Nanobody substitutions against a Bacillaceae methyltransferase

The target is a class I SAM-dependent methyltransferase from Bacillaceae, and the binder is a nanobody of 121 residues.

Target sequence: MNEFDALFSNAILHWVKEADEALHCIYRSLKQGGRFVAEFGGKGNVQLITSEIINQLKSLNANYKEENFPWYFPSICEYSSLMDKSRFRVTFAQHFDRPTALEGENGLRNWITMFAGNMFRNIDEDIQEAAIRNAENNLKEVLYSNGSWTADYKRIRVVGIKE

Starting nanobody: QVQLVESGGGLVQAGGSLRLSCAASGYIDSIGIMGWFRQAPGKEREGVAAMNLFFGNTLYADSVKGRFTISRDKGKNTVYLQMDSLKPEDTATYYCAASDAGFLDLRWDQWGQGTQVTVSS

The target's site includes helical residues such as His14, Trp15, Trp111, Met114 and Phe115, strand residues such as Asn10, Glu39, Phe40 and Arg155, and loop residues such as Ala11, Trp71 and Tyr153. All structures and outcomes here are computed, and none has been tested experimentally.

Each mutant is built on and compared with the reference, the best design so far. Substitutions are always in the nanobody, which is numbered sequentially rather than by an antibody scheme.

Gly102 in CDR3 hydrogen-bonds through its backbone to the target's His14 and Trp15. Is G102D better, worse or the same for binding?

Prediction: Far worse. The mutant has no reliable docked position. The close backbone approach probably leaves little room for a side chain, especially a charged one.

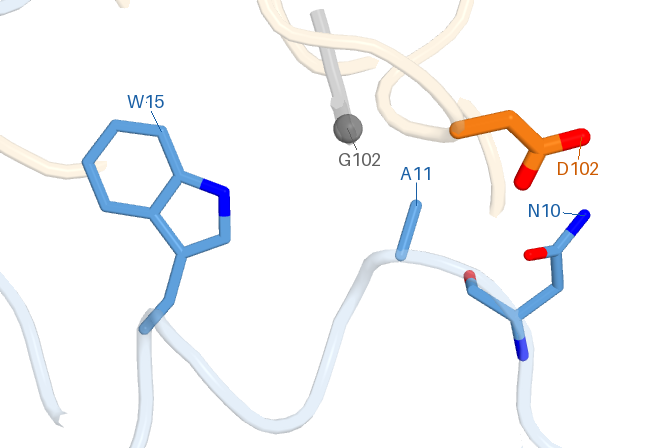
G102D near Asn10, Ala11 and Trp15, with the old side chain gray, the new one orange and target residues blue. In every panel, a dashed line is a polar contact in that particular model; some don't hold up in repeat predictions, and the text doesn't count them.

Leu104 in CDR3 nestles among the target's Trp15, Trp71, Trp111 and Phe115, while its backbone hydrogen-bonds to Trp111 and Tyr153. Is L104F likely to harm binding?

Prediction: Yes, likely harmful. The binding mode becomes uncertain. Phenylalanine is hydrophobic too, but its rigid ring may not fit where leucine does.

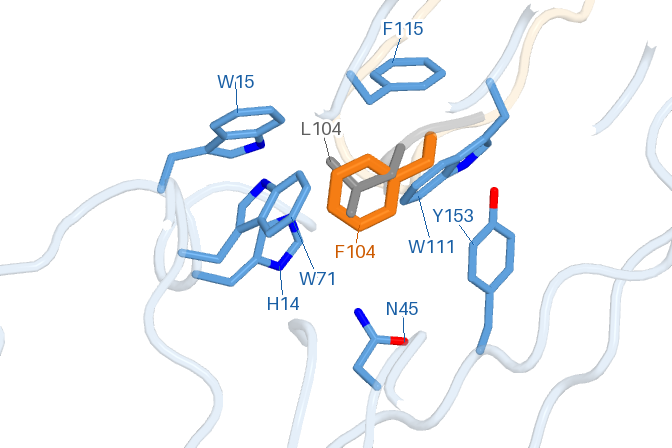
L104F among the target's Trp15, Trp71, Trp111 and Phe115.

Does L104W, which puts tryptophan in place of that same leucine among the target's aromatic rings, hurt binding?

Prediction: Yes, it hurts badly. No convincing complex emerges. The larger ring fares worse than phenylalanine, suggesting a pocket with limited room.

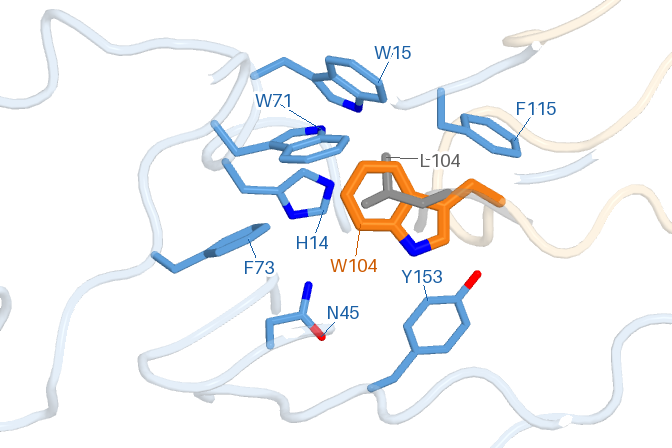
L104W among the target's Trp15, Trp71, Phe73 and Phe115.

Thr58 in CDR2 only grazes the target's Thr113 and Met114, while Leu104 occupies the aromatic pocket. Is T58G with L104P better, worse or the same?

Prediction: Far worse. The nanobody cannot be placed with confidence. Proline lacks a backbone NH and leucine's reach, and glycine may loosen CDR2, but their effects cannot be separated here.

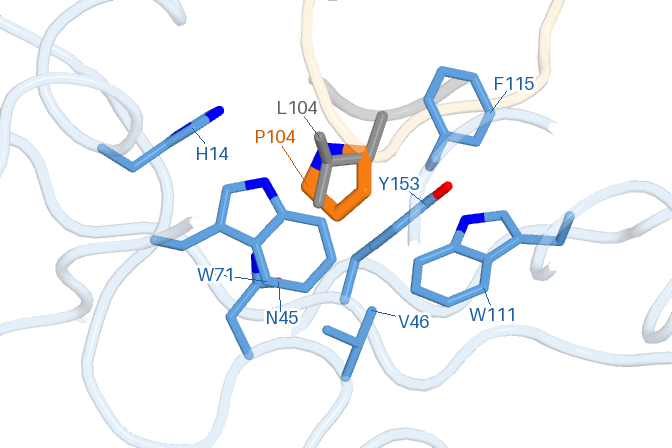
L104P near the target's Trp71, Trp111, Phe115 and Tyr153.

Phe103 in CDR3 lies against the target's Asn10, Ala11, His14, Glu39, Phe40 and Arg155. Is F103W likely to harm binding?

Prediction: No, likely beneficial. Trp103 touches the same residues, and its broader ring plausibly covers this partly polar surface more fully. This mutant becomes the reference.

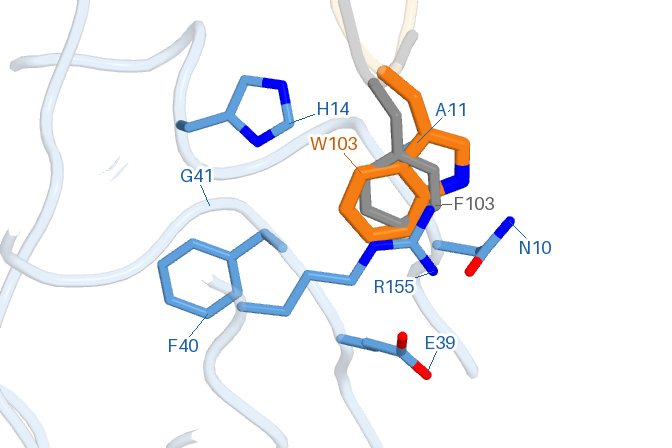
F103W with the target's Asn10, His14, Glu39, Phe40 and Arg155.

Leu59 in CDR2 rests on the target's Asn110, Thr113 and Met114. Does L59I hurt binding?

Prediction: No, binding is essentially unchanged. Isoleucine keeps those neighbors, so this patch seems to accept either branching pattern. The reference stays as it is.

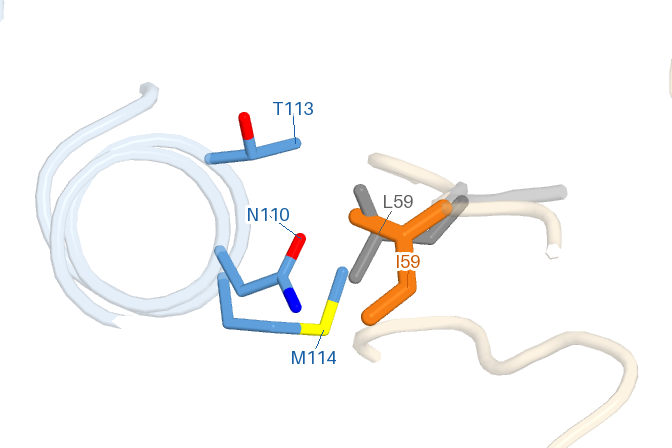
L59I beside the target's Asn110, Thr113 and Met114.

In CDR2, Phe55 contacts the target's Asn118, and Leu59 meets its Asn110, Thr113 and Met114. Is F55L with L59F better, worse or the same?

Prediction: Far worse. The docking is unreliable. A ring at position 59 could crowd the target's helix, although neither substitution is tested alone.

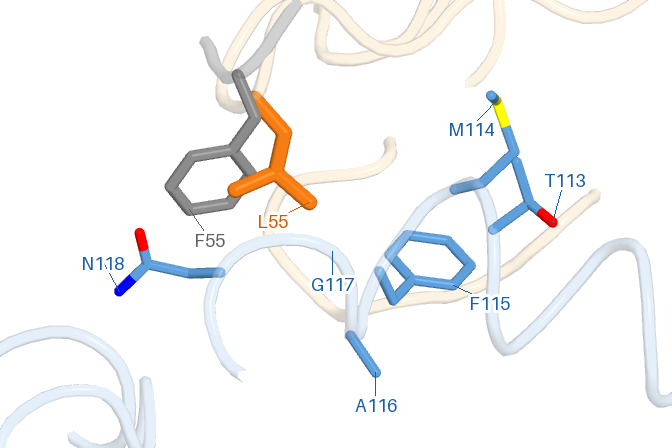
F55L, overlaid on the reference pose, near the target's Met114, Gly117 and Asn118.

Thr58 makes only glancing contact with the target's Thr113 and Met114. Is T58E likely to harm binding?

Prediction: No, likely neutral. Glu58 is just as peripheral, which probably explains why its charge is tolerated. The nanobody's Leu106 picks up contact with the target's Met114 without evident benefit, and the substitution is not kept.

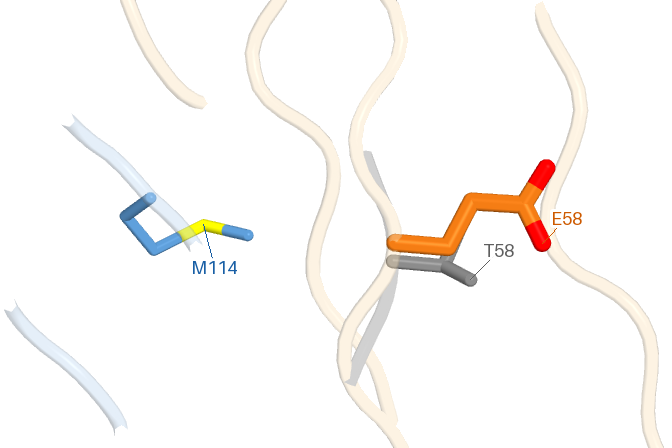
T58E near the target's Met114.

Trp103 spreads over the target's Asn10, Ala11, His14, Glu39, Phe40 and Arg155. Does W103L hurt binding?

Prediction: Yes, it hurts badly. No dependable binding mode remains. Hydrophobicity alone appears insufficient here, as leucine lacks a broad, flat face.

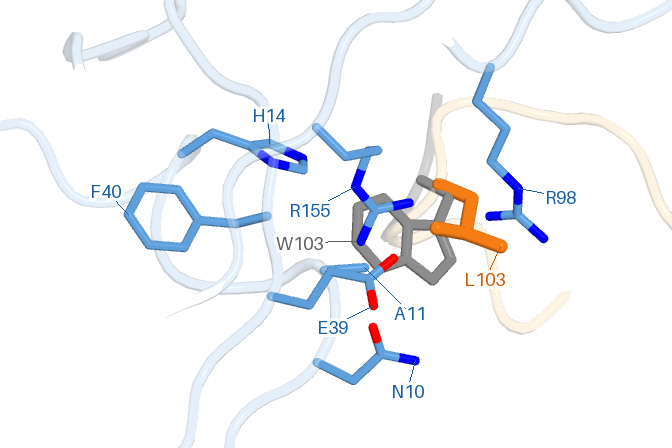
W103L near the target's Asn10, His14, Phe40 and Arg155.

Ile33 in CDR1 touches the target's Met114 and Phe115, and Leu106 in CDR3 also leans on Phe115. Is I33F with L106I better, worse or the same?

Prediction: Far worse. The complex is poorly defined. Extra bulk at 33 or altered branching at 106 could spoil the fit around the target's Phe115, and either or both may be responsible.

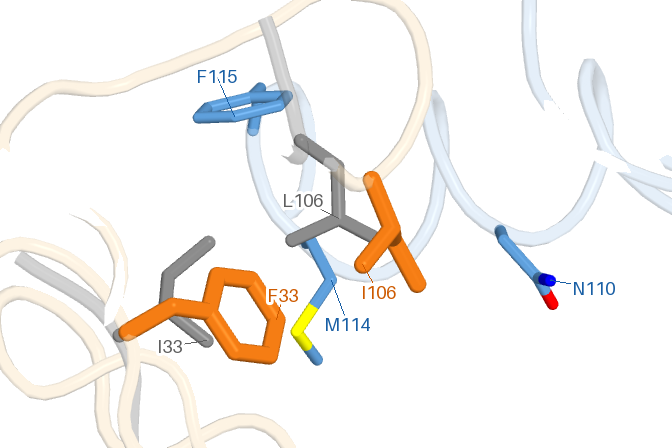
I33F and L106I, overlaid on the reference pose, near the target's Asn110, Met114 and Phe115.

Leu59 sits against the target's Asn110, Thr113 and Met114, and Ala101 in CDR3 touches its Phe115. Is L59I with A101M likely to harm binding?

Prediction: No, likely beneficial. Ile59 keeps the same partners, Met101 reaches the target's Trp15 as well as Phe115, and the nanobody's Leu106 gains contact with the target's Met114. Since L59I alone is neutral, the gain probably comes from methionine's flexible, nonpolar chain settling against the rings. Both substitutions enter the reference.

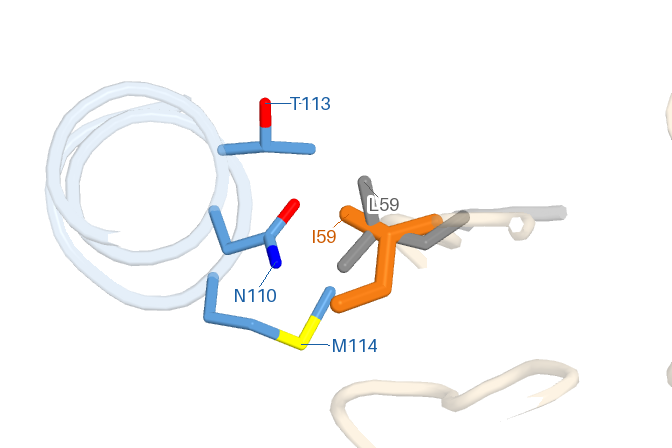
L59I with the target's Asn110, Thr113 and Met114.

Arg107 in CDR3 has no lasting contact with the target. Does R107K hurt binding?

Prediction: No, binding is essentially unchanged. Lysine preserves the charge and likewise finds no steady partner. The reference keeps arginine.

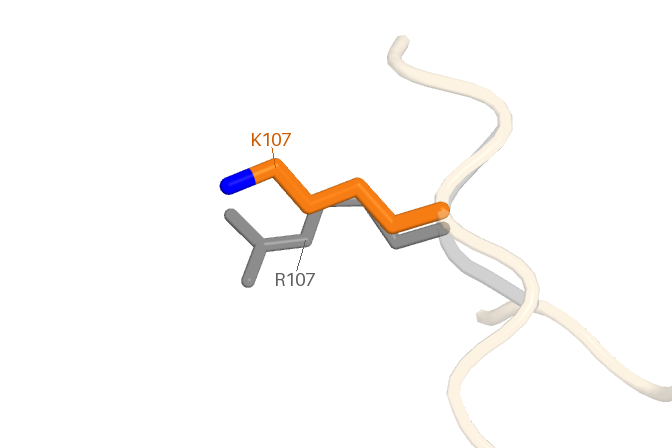
R107K, with no target residue close enough to be drawn.

In the current reference, Phe55 only brushes the target's Trp15. Is F55D better, worse or the same?

Prediction: Better. Asp55 makes slight contact with the target's Gly117, and the nanobody's Asn57 gains a hydrogen bond to the backbone of the target's Thr113. Replacing an underused ring with a small polar group may let CDR2 settle more favorably. This mutant becomes the reference.

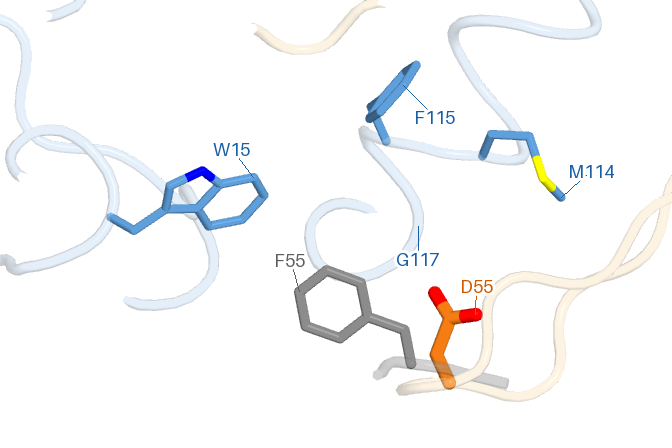
F55D near the target's Trp15, Met114, Phe115 and Gly117.

Asn52 in CDR2 lies against the target's Met114 and hydrogen-bonds to its backbone. Is N52Q likely to harm binding?

Prediction: Yes, likely very harmful. The nanobody's placement becomes doubtful. Glutamine keeps the amide, but its extra methylene probably pushes that group out of bonding position.

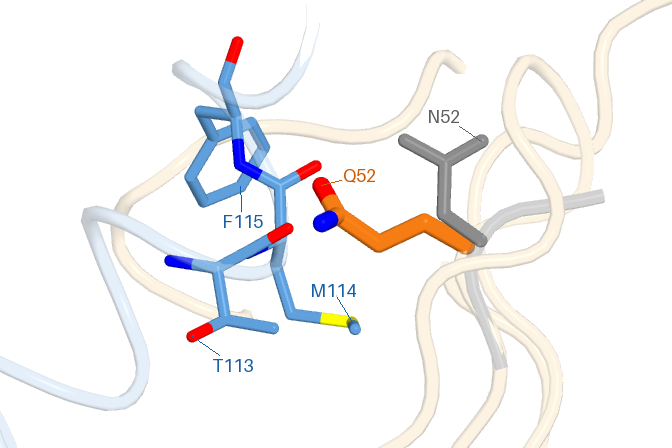
N52Q, overlaid on the reference pose, beside the target's Thr113, Met114 and Phe115.

Trp103 still covers the target's Asn10, Ala11, His14, Glu39, Phe40 and Arg155. Does W103S hurt binding?

Prediction: Yes, it hurts badly. Serine makes only faint contact with the target's Ala11 and Tyr153. Together with the leucine result, this suggests that the position needs a large aromatic surface.

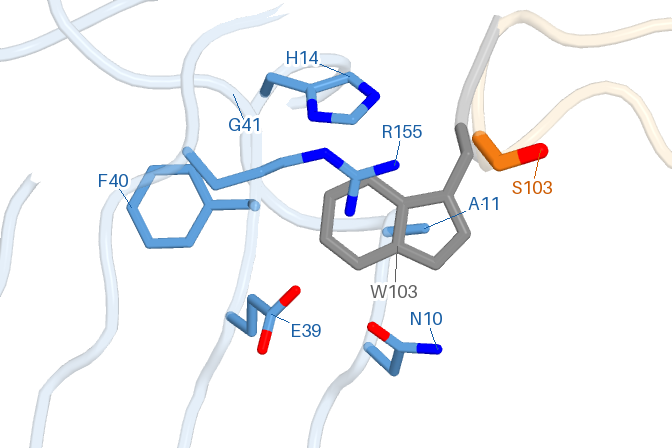
W103S near the target's Ala11, His14, Phe40 and Arg155.

Met101 lies against the target's Trp15 and Phe115. Is M101R better, worse or the same?

Prediction: Far worse. Arginine touches both of the same rings, so the contacts alone do not explain the loss. One possible cost is partly burying a charge where nonpolar alanine and methionine are accepted.

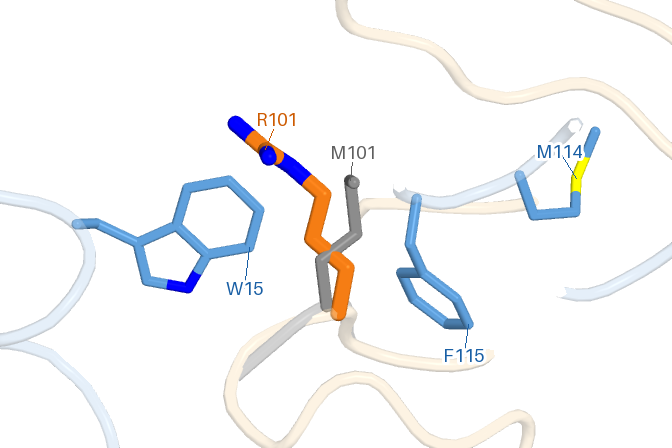
M101R beside the target's Trp15, Met114 and Phe115.

Asn52 hydrogen-bonds to the backbone of the target's Met114, and Asp105 in CDR3 skims its Thr100, Phe115 and Tyr153. Is N52V with D105E likely to harm binding?

Prediction: Yes, likely very harmful. No trustworthy arrangement is found. Valine's side chain cannot make that hydrogen bond, which fits the sensitivity seen with N52Q, but the longer acid at 105 may also contribute.

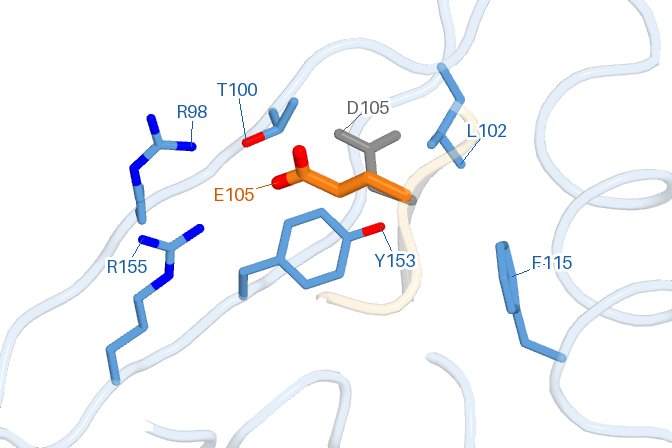
D105E near the target's Arg98, Thr100, Phe115, Tyr153 and Arg155.

The best design overall carries F55D, L59I, A101M and F103W. It is predicted to bind far better than the starting nanobody, with a confidently modelled interface.

Final nanobody: QVQLVESGGGLVQAGGSLRLSCAASGYIDSIGIMGWFRQAPGKEREGVAAMNLFDGNTIYADSVKGRFTISRDKGKNTVYLQMDSLKPEDTATYYCAASDMGWLDLRWDQWGQGTQVTVSS

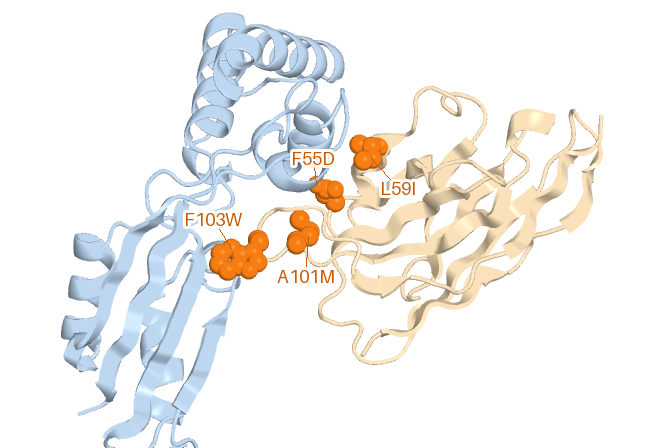
The final complex, with the target pale blue, the nanobody pale orange and the side chains that differ from the start as orange spheres.

Against this target, the predictions favor an interface centered on CDR3, with each side chain matched to its space. Position 101 does best with nonpolar methionine against the target's Trp15 and Phe115. Glycine at 102 lets the backbone hydrogen-bond to the target's His14 and Trp15. Position 103 wants a large aromatic ring, preferably tryptophan, on the surface formed by the target's Asn10, Ala11, His14, Glu39, Phe40 and Arg155. Leucine at 104 suits the target's aromatic pocket while its backbone bonds to Trp111 and Tyr153.

Around the target's Thr113, Met114 and Phe115, the predictions favor supporting that core with aliphatic packing and backbone-directed hydrogen bonds. The nanobody's Ile33, Leu106 and either leucine or isoleucine at 59 supply the packing, and its Asn52 and Asn57 supply the bonds. Aspartate is preferred to phenylalanine at the marginal position 55, while 58 and 107 tolerate glutamate and lysine, respectively.

The predictions argue against arginine at 101, aspartate at 102, smaller nonaromatic residues at 103, aromatic rings at 104 and a longer amide at 52. The pairs T58G with L104P, F55L with L59F, I33F with L106I, and N52V with D105E are also disfavored, though the blame within each pair remains unresolved.